Interviewer: We start with a minibinder against odorant-binding protein 56g from the melanogaster group of flies.

Target: MRATFALTLLLGCLSGILAQQANIDSSVSKELVTDCLKENGVTPQDLADLQSGKVKAEDAKDNVKCSSQCILVKSGFMDSTGKLLTDKIKSYYANSNFKDVIEKDLDRCSAVKGANACDTAFKILSCFQAAN

Starting binder: NPPPPFSLSILIIIIQLIILYEIRDYLREKLRKAGPEERREIRRRLRRIERRIERLERKLEEMAAEEEEEEQEEQ

Predicted starting complex, target first:
């Protein structure tokens, strides 16, 4: 079992995950998220207020909602109109060990709709995160 | 194209962690500048953020261990 090796690599990534440039994918994912937050003018206080419950998800500001769309669009999960690209996601993972997990996640969250593209993205991202 | 090394759920956890680290860093800086009355509330928020981070890091660790088992099986 390589659990010890995986734990060491994972802990190394987690303990310095966002401060260390461990992998290209990790570095790109951090830059992708932070760029979307900056592009939409999202402040750390905006995020803190939502996380704490001071601002309810229903009352999230438009800049937060649109940053969610920015993340999903740049990650390749959603188009600019707010449509989740379920067929492309399934095709991408079709030959992966993660196929069943991906289909379960999509079945749970793909029908979620909001008032507009940003709201839809925010609700879908929140749906994906709820399993955690 | 080869599949990504992570499931969608793992990638979503990484996104959540990045956001939580931003909030944690913000609250830590705010704590450095806080007066006595504000410090108690900021510490409470920090503890909530740090517990959430710990839970997600542990979940990421568990999912990575499942992935290692699959790789070992293929060897």
């Amino acid at each position: 079992m390589r659990a010890t090796f995986a734990l060491t690599l994972l802990l190394g990534c987690l303990s310095g995950i966002l401060a260390q440039q461990a992998n290209i994918d990790s570095s790109v994912s951090k830059e992708l998220v932070t760029d979307c937050l900056k592009e939409n003018g999202v402040t750390p206080q905006d995020l803190a207020d939502l996380q704490s419950g001071k601002v309810k998800a229903e009352d999230a500001k438009d800049n937060v909602k649109c940053s969610s769309q920015c993340i999903l669009v740049k990650s390749g999960f959603m188009d600019s109109t707010g449509k989740l690209l379920t067929d492309k996601i399934k095709s991408y993972y079709a030959n992966s060990n993660f196929k069943d997990v991906i289909e379960k996640d999509l079945d749970r969250c793909s029908a979620v709709k909001g008032a507009n593209a940003c709201d839809t993205a925010f609700k879908i991202l929140s749906c994906f995160q709820a399993a955690n | 194209n080869p599949p990504p090394p992570f499931s969608l759920s793992i990638l979503i956890i990484i996104i959540q962690l990045i956001i939580l680290y931003e909030i944690r860093d913000y609250l830590r800086e705010k704590l450095r500048k806080a007066g006595p009355e504000e410090r108690r509330e900021i510490r409470r928020r920090l503890r909530r953020i740090e517990r959430r981070i710990e839970r997600l890091e542990r979940k990421l660790e568990e999912m990575a261990a499942e992935e290692e088992e699959e790789e070992q099986e293929e060897q």

How does it sit?

Designer: The binder's first helix lies across the target, with Leu8 against target Phe77, Ile102 and Phe128, and Tyr26 against target Pro44, Gln45 and Ala48. Its opening loop meets target Tyr92 and Tyr93, while its second helix contributes less. All structures and binding effects here are computed, not measured.

Interviewer: Does S7G/I12R/E74G leave binding intact?

Designer: No, it is predicted to impair binding. Gly7 loosens the loop's contact with target Phe98, and Gly74 loses a marginal contact. Arg12 still meets target Phe128 and Gln129, but the pose shifts and binder Gln16 loses its hydrogen bond to target Asn132. Charge beside an aromatic ring may be unwelcome, though no substitution is isolated.

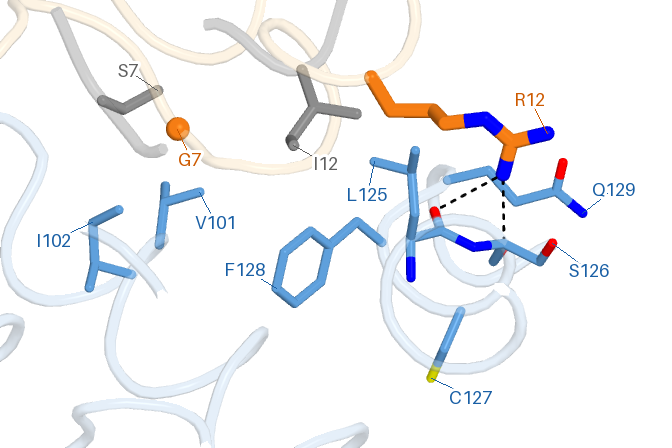
I12R and S7G near target Ile102, Phe128 and Gln129, with old side chains gray, new ones orange and target residues blue. These views use one predicted model apiece and draw its polar contacts as dashes; the description keeps to bonds found in a majority of the models.

Interviewer: With N1I, would the complex be more or less stable?

Designer: About equally stable, by prediction. At the binder's tip, Asn1 only grazes target Tyr92, and isoleucine finds no lasting partner. The starting design remains the incumbent.

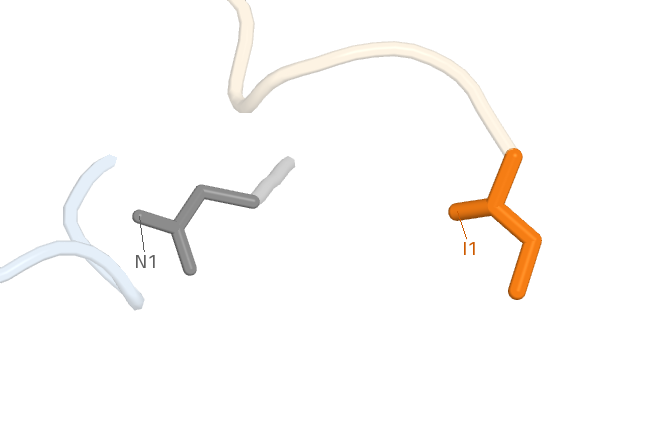
N1I, with the old binder overlaid on the new pose and no target residue close enough to draw.

Interviewer: Would I13Y/Y26E/L60Q disrupt binding?

Designer: Yes, severely: the prediction no longer settles on a reliable pose. Binder Ile13 had rested on target Asn132, while Leu60 had no regular partner. Tyr26 had both packed against and hydrogen-bonded to target Gln45, so losing its ring is a plausible cause.

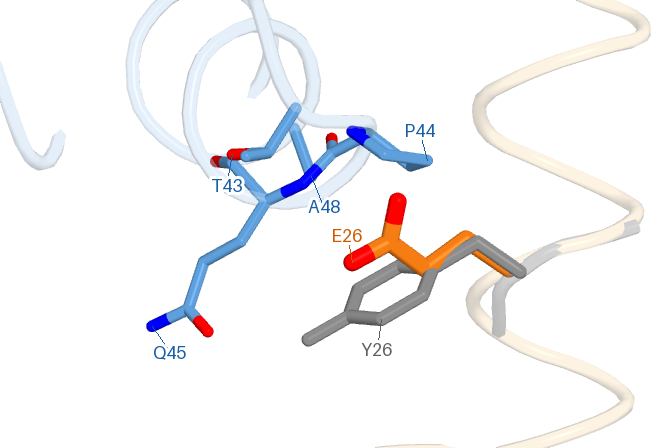
Y26E overlaid on the earlier pose, near target Pro44, Gln45 and Ala48.

Interviewer: True or false: L11I/I12M/I14K binds less tightly than the incumbent.

Designer: False; it is predicted to bind more tightly and becomes the incumbent. In a shifted pose, first-helix Ile11 keeps target Phe77 and adds Val28, while flexible Met12 reaches target Leu125 as well as Phe128 and Gln129. Position 14 has no steady contact either way. Broader hydrophobic packing probably helps.

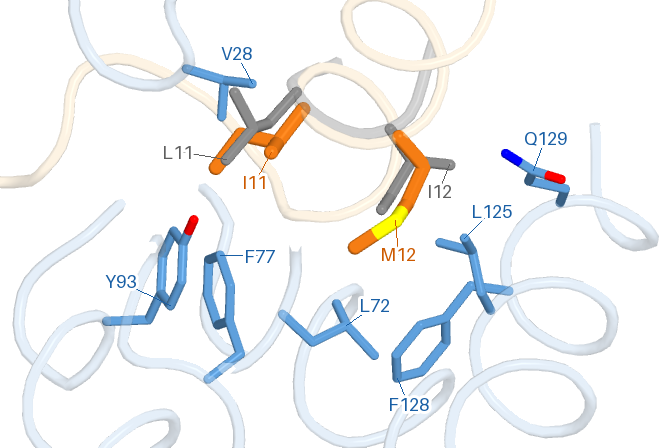
I12M and L11I among target Val28, Phe77, Leu125 and Phe128.

Interviewer: Would P4E bind more weakly or more strongly?

Designer: More strongly, the prediction says, so it is carried forward. Pro4 had lain against target Tyr92, Tyr93 and Ser96. Glu4 instead hydrogen-bonds to the backbone of target Asn97, and binder Pro5 takes over the vacated patch. The loop seems to gain a polar contact while keeping a ring against the tyrosines.

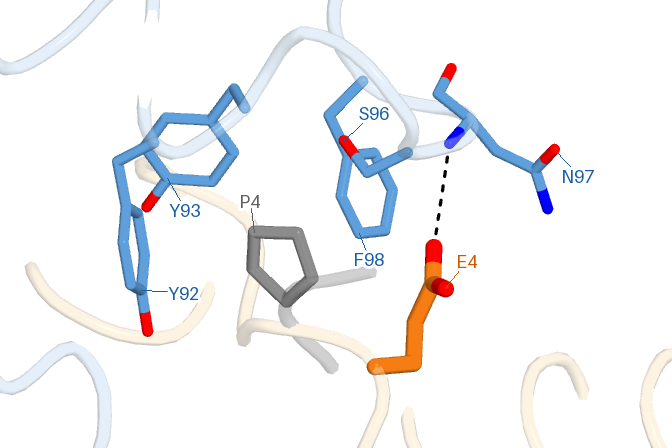
P4E near target Tyr92, Tyr93, Ser96 and Asn97.

Interviewer: Does reverting with I11L leave binding intact?

Designer: No, predicted binding falls sharply. Leucine keeps target Val28 and Phe77 but loses Ser26, which Ile11 touches in the incumbent. Binder Phe6 also loses its packing and backbone hydrogen bond to that serine. Isoleucine's branch near the backbone may help seat the two neighboring loops together.

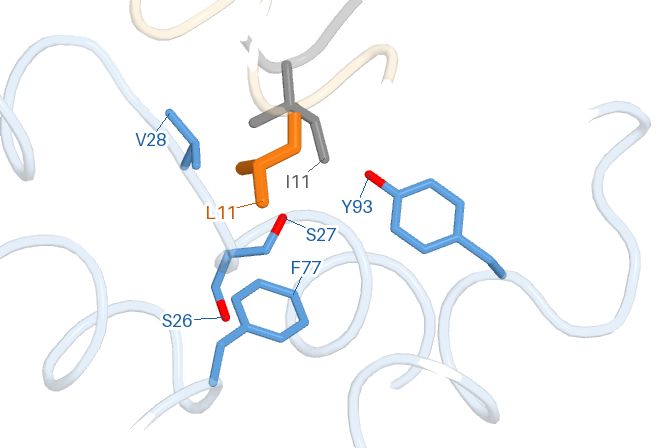
I11L near target Ser26, Val28 and Phe77.

Interviewer: Would I19V/K30E make the complex more or less stable?

Designer: Neither, as modelled, so the incumbent stays. Valine is shorter than isoleucine but still reaches target Leu47 from the first helix. Binder position 30 has no steady partner, which may explain why reversing its charge is tolerated.

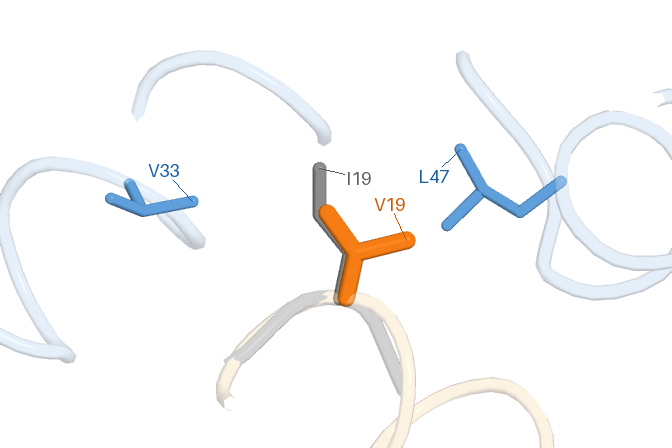
I19V near target Val33 and Leu47.

Interviewer: Would L8K/K14E disrupt binding?

Designer: Yes, a large loss is predicted. Lys8 leaves the pocket that Leu8 filled among target Phe77, Ile102 and Phe128, probably because burying a charge is costly. Glu14 also lacks the hydrogen bond that Lys14 makes to target Ser27's backbone in the incumbent. The pose shifts, and binder Pro5 leaves the target's tyrosines.

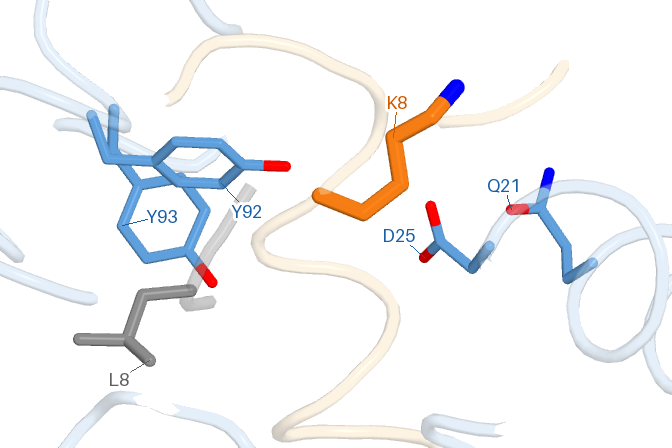
L8K near target Asp25 and Tyr92, with the old binder overlaid on the new pose.

Interviewer: True or false: L8K/Y26F binds less tightly than the incumbent.

Designer: True, far less tightly in the prediction. Lys8 again abandons the pocket, only brushing target Val101 and Asp105, and the pose moves. Phe26 keeps target Pro44 and Gln45 but has no hydroxyl for hydrogen bonding. The repeated lysine is the likelier cause.

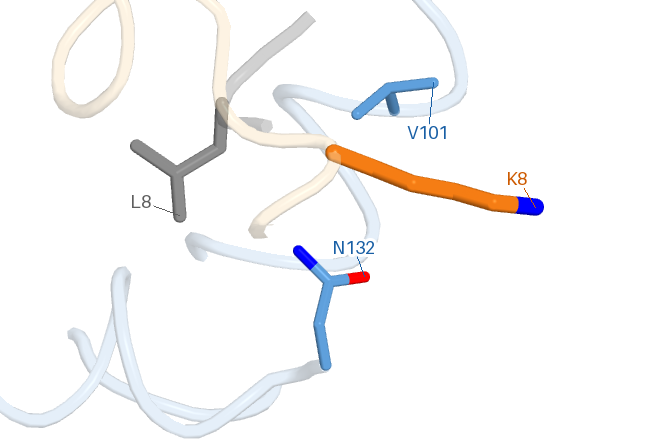
L8K near target Val101 and Asn132, with the old binder overlaid on the new pose.

Interviewer: Would S9A/K33R/E70A bind more weakly or more strongly?

Designer: More weakly, according to the prediction. Ala9 skims target Asn132, position 33 stays out of contact, and second-helix position 70 grazes target Asn97 before and after. Binder Phe6 loses target Ser26 and Ser27, but the substituted residues' contacts don't explain why.

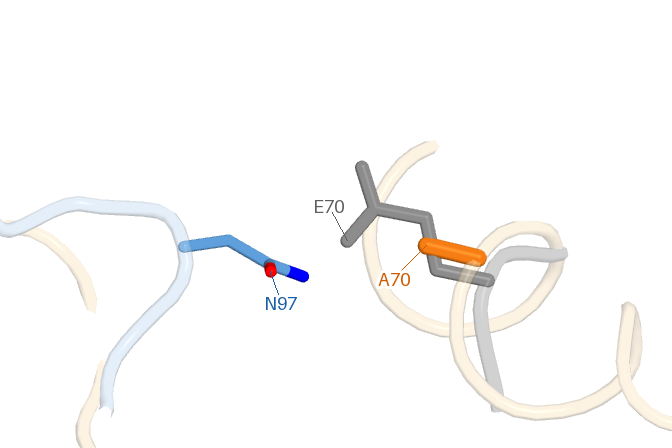
E70A near target Asn97, with the old binder overlaid on the new pose.

Interviewer: Does Y26H leave binding intact?

Designer: Yes, predicted binding is essentially untouched, and the incumbent stays. Histidine packs less against target Gln45 but still hydrogen-bonds to it and rests on Pro44. A smaller polar ring apparently suffices.

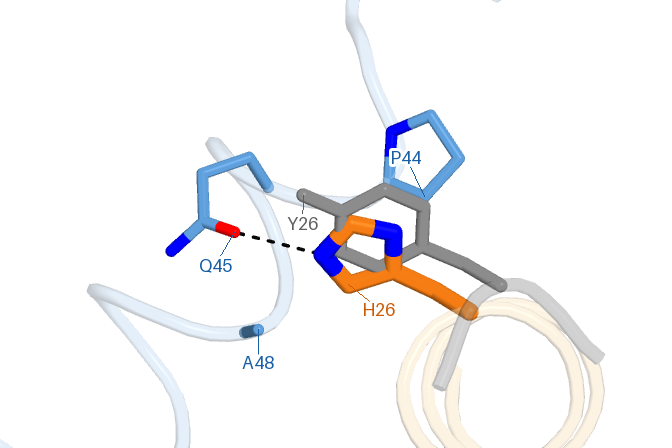
Y26H near target Pro44, Gln45 and Ala48.

Interviewer: Would F6M/M12L/L20M make the complex more or less stable?

Designer: Computed stability is about equal, so none is kept. Met6 loses packing against target Ser27 but retains the backbone hydrogen bonds to Ser26 and Tyr93, which need no particular side chain. Leu12 trades target Leu125 for Asn132, and Met20 meets target Gln51 as leucine did. These hydrophobic swaps seem tolerable together.

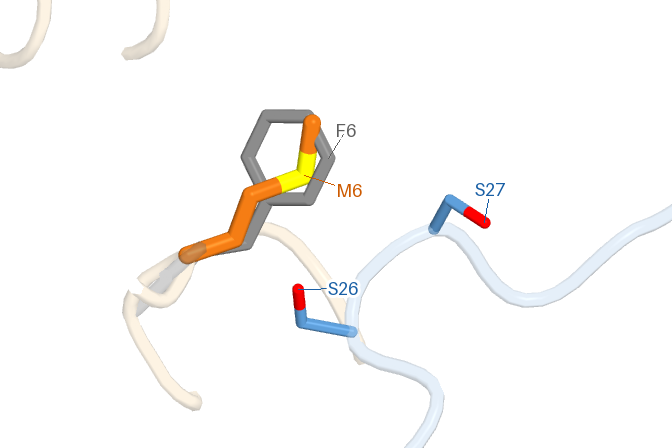
F6M beside target Ser26 and Ser27.

Interviewer: Would M12R/I18F disrupt binding?

Designer: Yes, heavily, by prediction. Arg12 loses target Leu125, while bulky Phe18 adds target Val28 and Ser29 to Lys30 and Val33. The pose shifts and binder Pro5 leaves its patch. Arginine at 12 has accompanied a loss before, but the larger ring could also displace the helix.

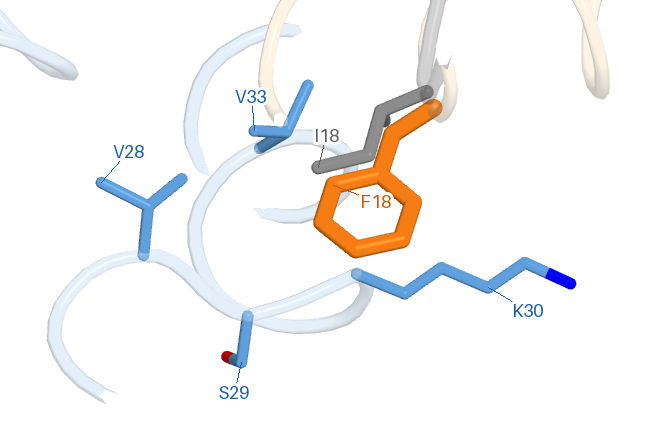
I18F near target Val28, Ser29, Lys30 and Val33, with the old binder overlaid on the new pose.

Interviewer: True or false: Y26E/R52P binds less tightly than the incumbent.

Designer: True; predicted binding is far poorer, with no dependable pose. Glutamate again removes the ring lying on target Pro44. Arg52 only brushed target Gln51, but proline could break the binder's second helix, so either substitution might be responsible.

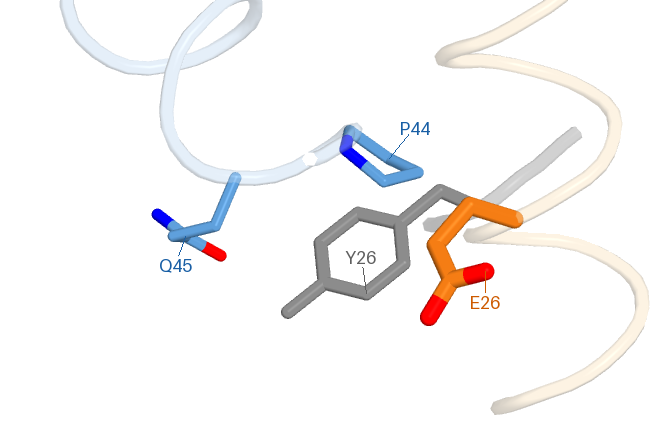
Y26E near target Pro44 and Gln45.

Interviewer: Would I10E/I18T bind more weakly or more strongly?

Designer: More strongly, as modelled, making it the incumbent. Glu10 lightly touches target Phe98, where isoleucine had no partner. Thr18 keeps target Lys30 and Val33, while binder Tyr26 loses its hydrogen bond to target Gln45. The contacts don't explain the gain; perhaps polar residues suit these first-helix positions better.

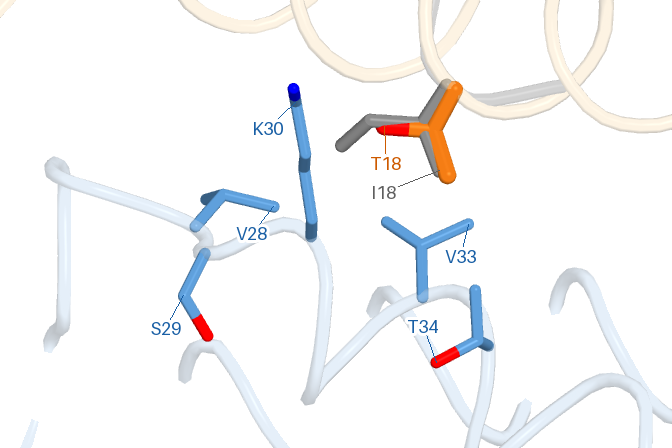
I18T near target Lys30, Val33 and Thr34.

Interviewer: Does L8N/K14H leave binding intact?

Designer: No, the predicted loss is large. Polar Asn8 makes no lasting contact, giving up leucine's pocket. His14 settles against target Gln21 and Ser26, where lysine had skimmed Ser27 and Val28, and the pose shifts. Even an uncharged polar residue seems a poor fit at position 8.

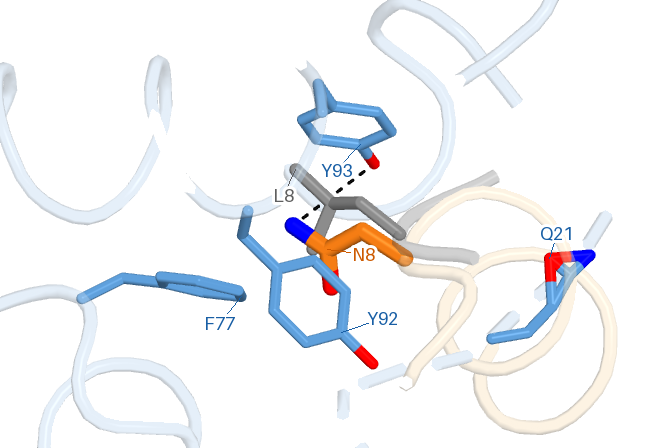
L8N near target Phe77, Tyr92 and Tyr93, with the old binder overlaid on the new pose.

Interviewer: Which design comes out best overall?

Designer: The one carrying P4E/I10E/L11I/I12M/I14K/I18T. It is predicted to bind far better than the start, with a confidently modelled interface.

Final binder: NPPEPFSLSEIMIKIQLTILYEIRDYLREKLRKAGPEERREIRRRLRRIERRIERLERKLEEMAAEEEEEEQEEQ

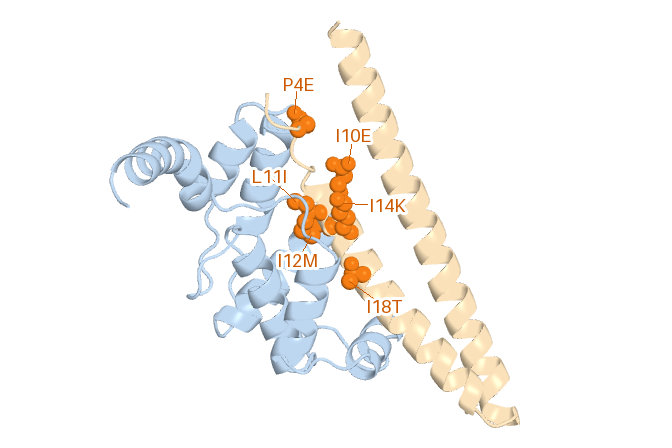
The whole final complex, with the target pale blue, the binder pale orange and side chains that differ from the start as orange spheres.

Interviewer: What does this target want from a binder?

Designer: The predictions favor a hydrophobic helix face: Leu8 among target Phe77, Ile102 and Phe128, isoleucine at 11 against target Val28 and Phe77, and methionine or leucine at 12 against target Phe128. They favor Glu4 in the loop, with Pro5 on the target's tyrosines and position 6 hydrogen-bonding through its backbone. Farther along, threonine suits 18, isoleucine or valine suits 19, and tyrosine or histidine suits 26.

They disfavor leucine at 11, the clearest case because it changes alone. Lysine or asparagine at 8, arginine at 12, phenylalanine at 18, glutamate at 26 and proline in the second helix also look worth avoiding, though each appears only alongside other substitutions.